# Substitutions in a nanobody directed at the Varibaculum ribonuclease P protein component

Target, the ribonuclease P protein component from Varibaculum: MLPQANRLKKSADFSQVFRRGNSAGNQLMVVHHLPDQLGTAEPLVGFVVPKRNLPRAVDRNRIKRQLRALSAGRIQKFGSGSITVVRALGKAKNASYPQLGAALDQALARAQAKGKK

Starting nanobody, numbered sequentially along the chain: EVQLVESGGGLVQPGRSLTLSCAASGFDIYYAYMGWYRQAPGKQRELVAAIDIEEIKYADSVKGRFTISRDNAKNSIYLQMNSLRPEDTALYYCARDESEYYEGGETVWGQGTQVTVSS

Here is the predicted structure of the unmutated complex.
């Protein structure tokens, strides 16, 4: 379970990540990542599971739960002071938990690499 | 800063074609929900066509006549409008729309480009 201290909740913070963050994706998800926004504070991670791509609520709730758990286990990888949004794509409903984990690792690393340029 | 610049509008006769362009800066359009919207006088702004990483969507009124496309190298989207009709007359906007993804999502609009179809 992702701790409350690591949860991105404010609409304005979602907007900031989408407008200013670095993005990278694969067939399962897109990661939007904005480093160095909160100083040394805990990283914040938010999740977007759109109805348009995933019309069934049971699928959306399961995917969000899985991504929260995967992010909690990887919280150190996000980096202090960062704000990240993980956006699920339609194919995520058919992915195994390990596949979602590998996709998260790949997309996060690629988004972070763009930020270091 | 996020900017969207439309071009390609004009006055055309019915049955003719027109291509709209939208050049984006400040973000990568590949990972964004991008769309063309239009607003005729006295009417609400309506979606014409949208594109994102997973899909393309069209309004029923333009399906088969209009084609949205994306050129990632130029960070641009286009709207090819064929078989134009007087009812297609409107101010056409390019937009980056996050409201399709979450409650309170922001929309960035371009300035709009006028398309007028008259005999």
């Amino acid at each position: 379970m992702l701790p409350q201290a690591n949860r991105l909740k404010k609409s304005a913070d979602f907007s900031q990540v989408f407008r200013r963050g670095n993005s990278a994706g694969n067939q399962l998800m897109v990661v939007h990542h904005l480093p160095d926004q909160l100083g040394t504070a805990e990283p914040l991670v938010g999740f977007v599971v759109p109805k348009r791509n995933l019309p069934r609520a049971v699928d959306r709730n399961r995917i969000k739960r899985q991504l929260r758990a995967l992010s909690a286990g990887r919280i150190q990888k996000f980096g202090s002071g960062s704000i990240t949004v993980v956006r699920a794509l339609g194919k995520a409903k058919n992915a195994s938990y390990p596949q979602l984990g590998a996709a998260l690792d790949q997309a996060l690393a690629r988004a972070q690499a763009k930020g270091k340029k | 800063e996020v900017q969207l610049v439309e071009s390609g509008g004009g006055l055309v006769q019915p049955g003719r074609s027109l291509t709209l362009s939208c050049a984006a800066s400040g973000f990568d359009i590949y990972y964004a929900y991008m769309g063309w919207y239009r607003q005729a006088p006295g009417k609400q702004r309506e979606l014409v066509a949208a594109i994102d990483i997973e899909e393309i969507k069209y309004a029923d009124s333009v399906k088969g006549r209009f084609t949205i496309s994306r050129d990632n190298a130029k960070n641009s989207i286009y709207l090819q409008m064929n078989s134009l009709r007087p009812e297609d007359t409107a101010l056409y906007y390019c937009a980056r729309d996050e409201s399709e993804y979450y409650e309170g999502g922001e929309t960035v609009w371009g300035q709009g480009t006028q398309v007028t179809v008259s005999s």

All structures and binding outcomes described here were predicted, with no experimental measurements behind them.

## Trial 1: Y31M

Y31M, in the binder's CDR1, was predicted to be harmful. Methionine still lay against target S23, A24 and V30, and its backbone still bonded to target R87, but the tyrosine's hydrogen bond to the target G25 backbone disappeared. Nonpolar contact alone apparently could not replace a ring bearing a hydroxyl, and the starting design remained the baseline.

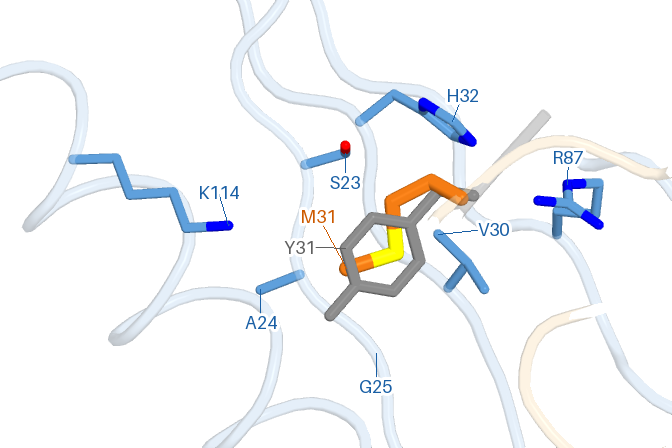
Y31M near target S23, A24, G25 and V30, with the old side chain in gray, the new one in orange and target residues in blue. Here and below, any dashes link polar atoms that lie close in one sampled model; the text counts only contacts that most of the models share.

## Trial 2: Y102D and G104A

The CDR3 pair Y102D and G104A ranked lower than the baseline. Binder position 102 exchanged packing against target F14 and F18 for a salt bridge to target K64, while the new alanine touched target S11. The charge pair may have been poor compensation for uncovering an aromatic patch, although binder E54 also lost its contacts and neither substitution was tested alone.

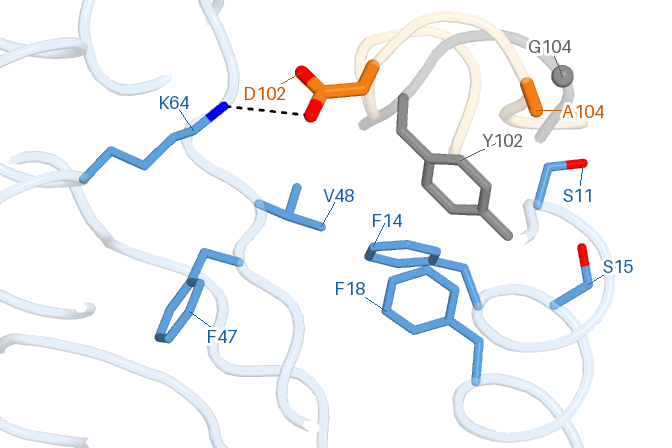
Y102D and G104A with target S11, F14, F18 and K64.

## Trial 3: G104S

Predicted binding was essentially unchanged by G104S. Whereas glycine had no lasting contact, serine formed a hydrogen bond to target S11, and binder Y102 gained one to target S15. Such bonds may only repay the cost of displacing water. The substitution was not kept.

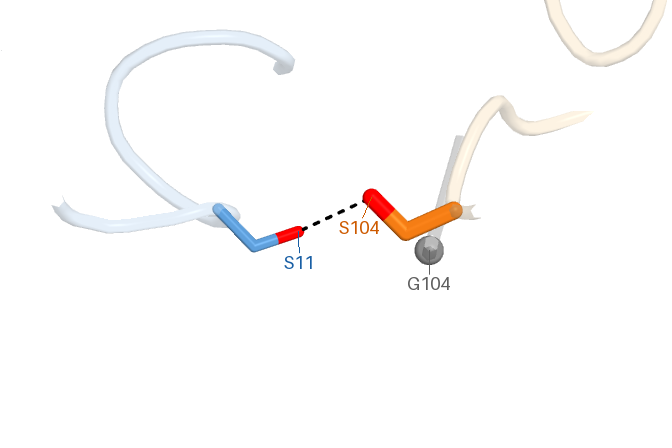
G104S beside target S11.

## Trial 4: E98D

E98D, in CDR3, was predicted to be advantageous and entered the baseline. Both glutamate and aspartate rested against target F18, so the contacts did not explain the gain. One possibility is that the shorter side chain held the same charge with less flexibility to lose on binding.

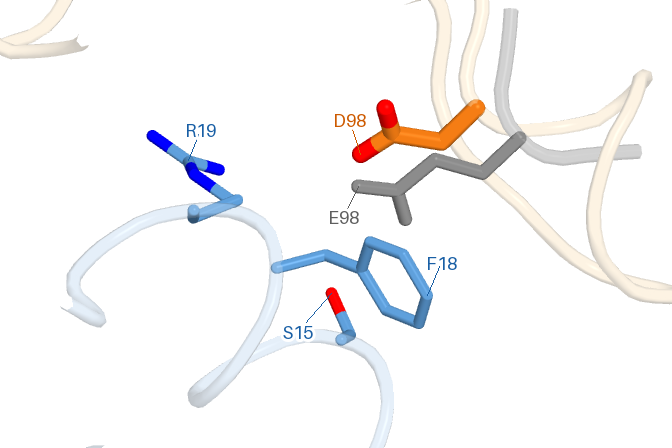
E98D with target S15, F18 and R19.

## Trial 5: E54T and R96L

The calculation strongly disfavored E54T in CDR2 combined with R96L in CDR3. Binder E54 had bonded to target N53 and the G90 backbone and lain against L89; threonine met target Q27 instead. Leucine could not reproduce the arginine's hydrogen bond to the target F18 backbone and only grazed target R19. The lost polar contacts may have mattered, but a later trial surrendered similar ones, so this explanation is incomplete.

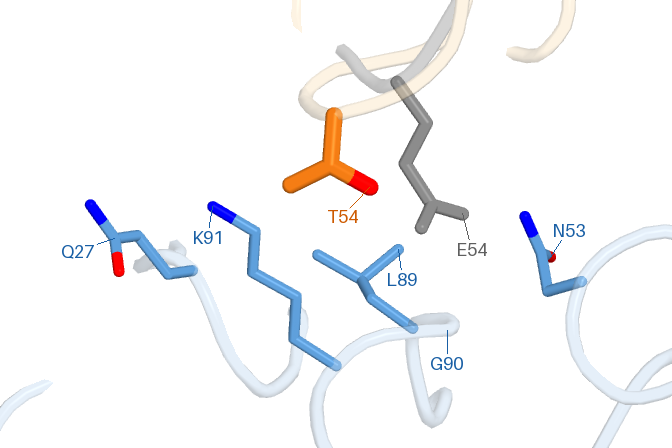
E54T among target Q27, N53, L89 and G90.

## Trial 6: Y31I

Y31I was predicted to be severely damaging. Isoleucine retained contact with target S23 and V30 and the backbone bond to target R87, but no longer reached target A24 or G25. Its short, β-branched side chain probably covered this strand less well than tyrosine, or even methionine. Binder D52 and E55 also lost salt bridges to target R52.

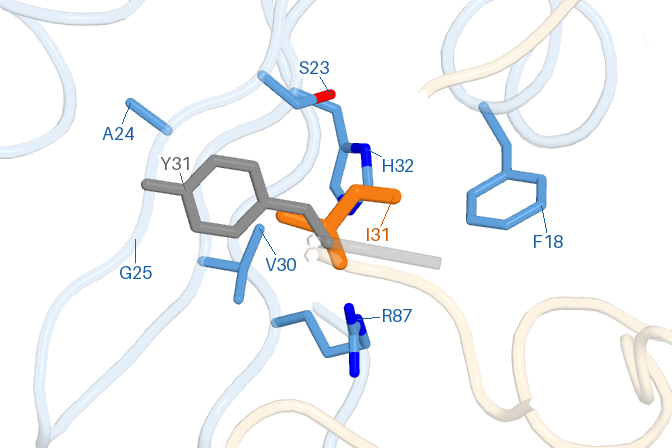
Y31I with target S23, A24, G25, V30 and R87.

## Trial 7: D52E and E54D

Predicted binding was improved by the CDR2 pair D52E and E54D, and both were carried forward. Binder D52 had paired with target R52; the longer glutamate formed a salt bridge to target R87, bonded to target N53 and lay against target L89. The shortened residue 54 left target N53, L89 and G90 for a hydrogen bond to Q27.

Binder D97 now engaged target R52, while binder Y31 and R96 lost their bonds to the target backbone. Since net charge was unchanged, better placement of the acids on this basic surface was the likely benefit, though neither substitution could be credited separately.

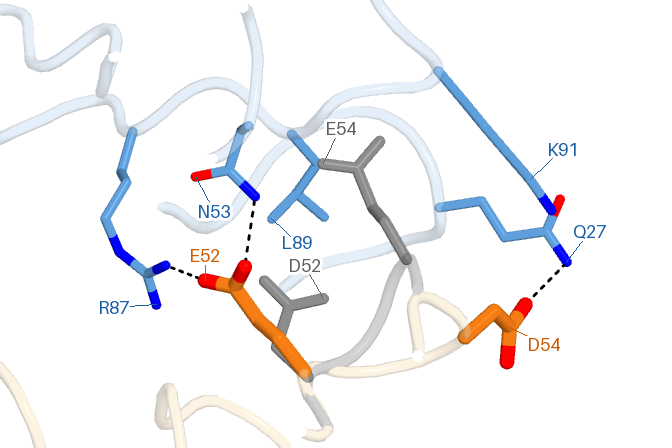
D52E and E54D with target Q27, N53, R87 and L89, the old binder superimposed on the new pose.

## Trial 8: Y31F and E55A

Y31F together with the CDR2 substitution E55A ranked lower than the new baseline. Phenylalanine preserved the packing on target S23, A24, G25 and V30, but lacked the hydroxyl that now bonded to target R110. Alanine removed the glutamate's marginal contacts around target N53 and L89. Either the missing hydroxyl or the missing charge could have been responsible.

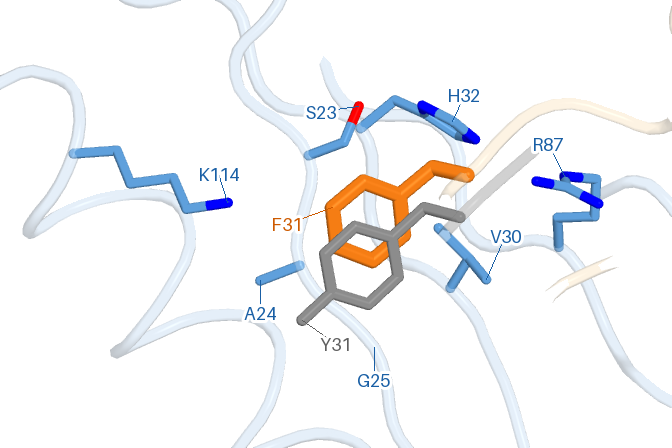
Y31F beside target S23, A24, G25 and V30.

## Trial 9: E100A and Y101W

Predicted binding was greatly reduced by E100A and Y101W in CDR3. Alanine lost the glutamate's hydrogen bonds to the backbone of target K51 and R52. Tryptophan stayed against target F18 and R87 and reached H32, but gave up the tyrosine's contact with target V48 and P50 and its hydrogen bonds to R52 and R87. Both changes plausibly loosened the hold on this target loop.

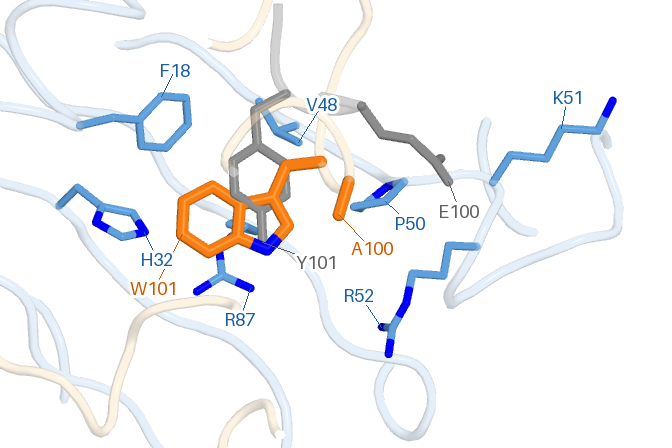
E100A and Y101W with target F18, H32, P50, K51, R52 and R87.

## Trial 10: E100A

E100A alone was also predicted to be very harmful. The methyl group only brushed target P50 and R52 and could not accept hydrogen bonds from the loop backbone. Removing this glutamate was therefore sufficient for a large penalty, which left the tryptophan's share in the preceding trial unresolved.

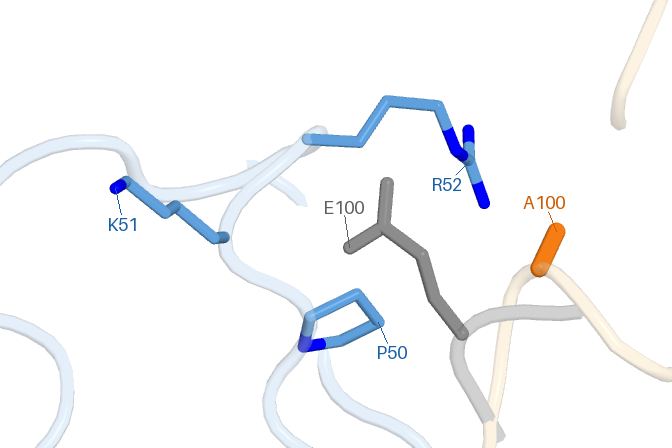
E100A next to target P50, K51 and R52.

## Trial 11: E55Q

The design carrying E55Q ranked far lower than the baseline. Both side chains merely skirted target L89, G90 and K91, and nothing changed elsewhere, so the contacts did not account for the result. Because glutamine is similar in size but neutral, a loss of longer-range attraction to the basic target is a reasonable inference.

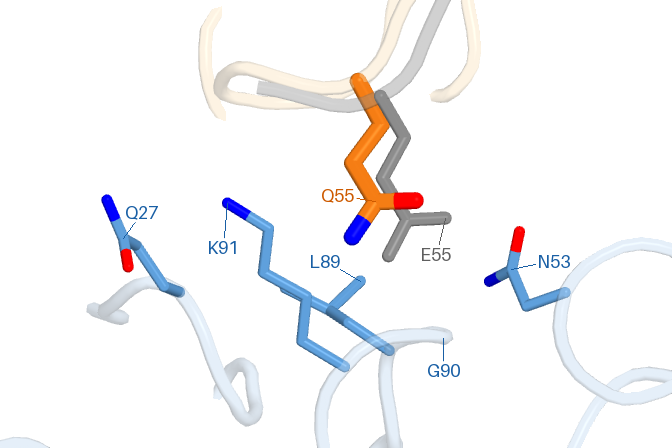
E55Q near target Q27, N53, L89, G90 and K91.

## Trial 12: D54N and Y101K

D54N with Y101K was strongly disfavored by the calculation. Asparagine did not maintain the aspartate's hydrogen bond to target Q27. Lysine still touched target F18 and R87, but lost the tyrosine's hydrogen bonds and brought a positive charge close to that arginine. Repulsion probably added to the cost of the missing contacts.

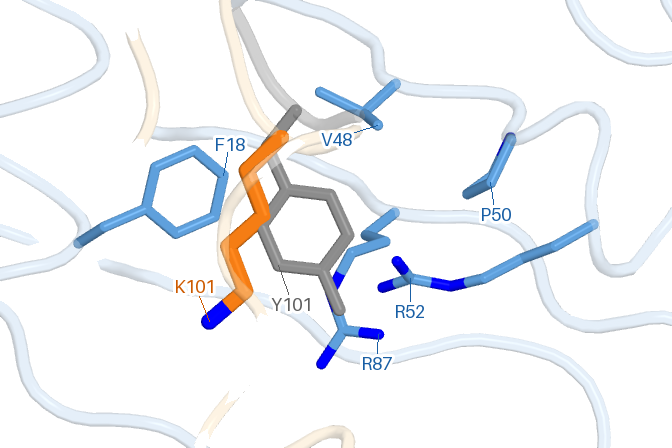
Y101K with target F18, V48, P50, R52 and R87.

## Trial 13: K57E and Y101M

Combining K57E in CDR2 with Y101M was predicted to be highly damaging. The lysine had donated a hydrogen bond to the target R52 backbone, whereas glutamate found no stable partner. Methionine kept only the packing against target F18 and R87. The two effects could not be separated, but added negative charge was evidently no guarantee of improvement.

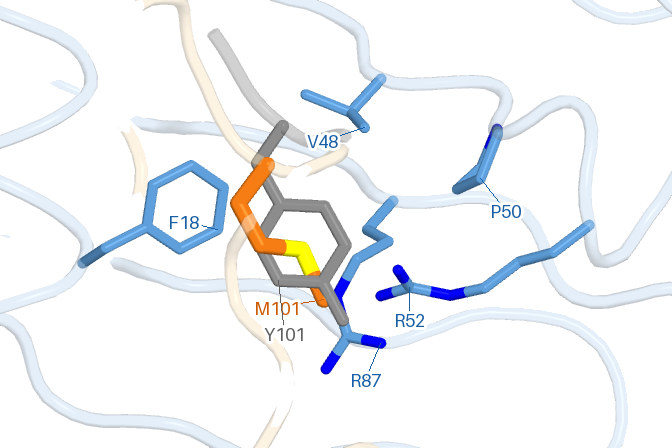
Y101M among target F18, V48, P50, R52 and R87.

## Trial 14: Y101V

Y101V on its own sharply reduced predicted binding. Valine touched target F18 and R87, but fell short of V48 and P50 and offered no hydroxyl to R52 or R87. Binder D97 also ceased to pack against target R52. This trial isolated position 101 and suggested that a small hydrophobe lacked the reach and polarity favored there.

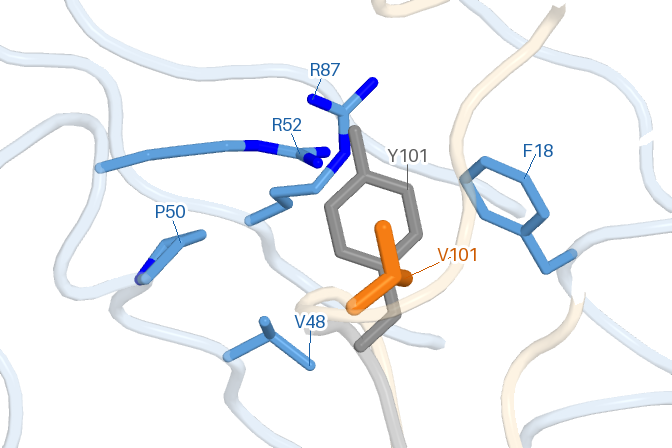
Y101V with target F18, V48, P50, R52 and R87.

## Trial 15: E100D and Y101L

E100D with Y101L ranked lower, though less steeply than the other variants at these positions. Aspartate preserved the bonds to the target K51 and R52 backbone while losing contact with P50. Leucine packed against target F18, V48, R52 and R87 without hydrogen bonding. The retained carboxylate and broader packing may have limited the penalty.

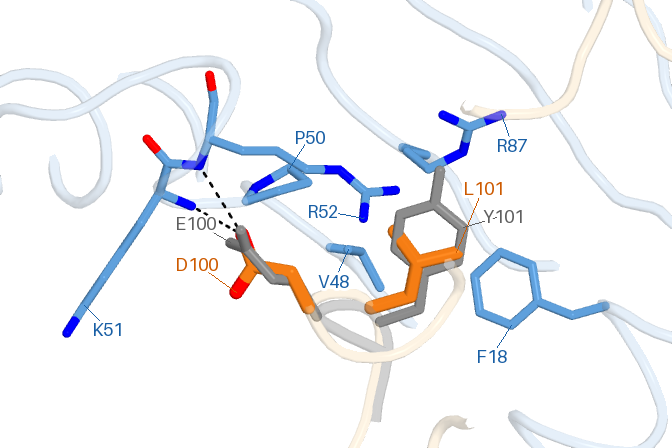
E100D and Y101L with target F18, V48, P50, K51, R52 and R87.

## Trial 16: I29V and A32R

The CDR1 pair I29V and A32R was predicted to be helpful and joined the baseline. Binder position 29 had no persistent target contact before or after. Alanine 32 had scarcely reached target R87, whereas the long arginine donated a hydrogen bond to the target F18 backbone, and binder I53 gained contact with target V30.

The new bond is a plausible contributor, but an internal effect of the valine could not be excluded. Binder Y101 meanwhile lost its contacts with target V48, P50 and R52, suggesting that these were more dispensable than its contacts with F18 and R87.

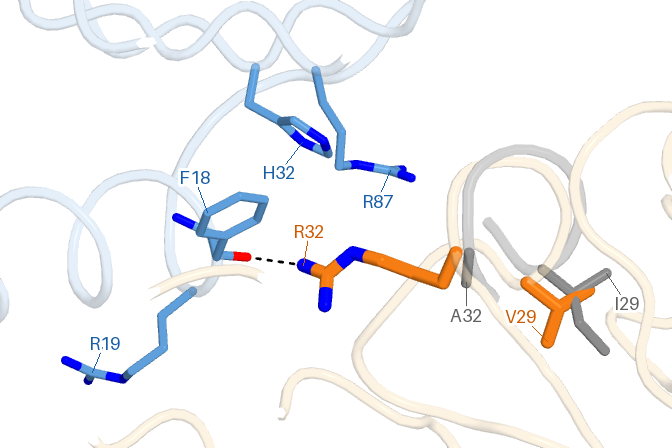
I29V and A32R with target F18, R19, H32 and R87.

## Trial 17: Y31N and Y33P

The calculation heavily disfavored Y31N with Y33P in CDR1, and the baseline was retained. Asparagine formed hydrogen bonds to target S23 but left A24, G25 and V30 uncovered. Proline touched target F18 in place of the tyrosine's contact with target R52. Lost aromatic packing probably outweighed the new bonds, and proline may also have strained the binder loop.

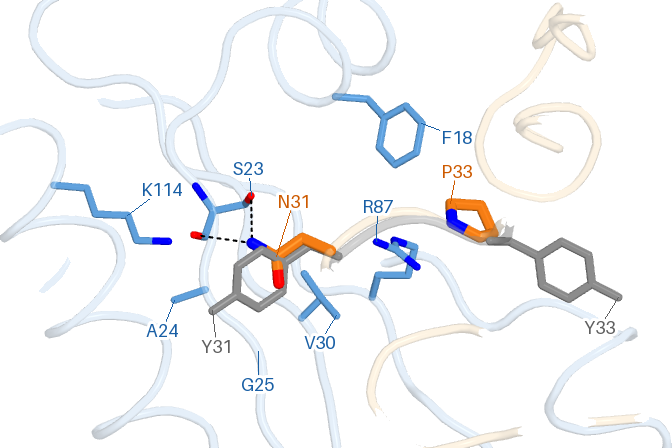
Y31N and Y33P with target F18, S23, A24, G25 and V30.

## The design combining I29V, A32R, D52E, E54D and E98D

The best design carried these five substitutions and ranked far higher than the starting nanobody, with a confidently predicted interface.

Final sequence: EVQLVESGGGLVQPGRSLTLSCAASGFDVYYRYMGWYRQAPGKQRELVAAIEIDEIKYADSVKGRFTISRDNAKNSIYLQMNSLRPEDTALYYCARDDSEYYEGGETVWGQGTQVTVSS

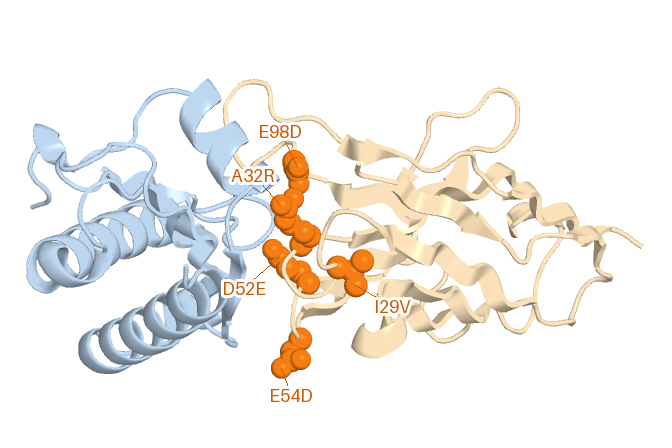
The final complex, with the target in pale blue, the binder in pale orange and side chains that differ from the start as orange spheres.

The predictions favored tyrosines at binder positions 31, 101 and, less certainly, 102. Y31 covered target S23 to G25 and V30, Y101 lay against target F18 while bonding to R87, and Y102 covered target F14, S15 and F18. Every design that replaced one of them ranked lower, although only positions 31 and 101 were tested singly.

The calculation also favored well-placed acids on the binder: E100 against the target K51 and R52 backbone, E52 reaching target R87 in combination with D54 at target Q27, and the shorter D98 beside target F18. Glutamate was preferred at binder position 55, which in the final model bonded to target N53 and the G90 and K91 backbone. Long hydrogen-bond donors appeared to suit binder positions 32 and 57, facing the backbone of target F18 and R52 respectively, although that evidence came from paired substitutions.

The changes to avoid, on these predictions, were exchanging the tyrosines for smaller or aliphatic residues, neutralizing binder E55 or E100, and probably placing a positive charge at binder position 101 beside target R87. An added hydrogen bond or salt bridge did not by itself ensure better predicted binding, especially when it came at the expense of aromatic packing.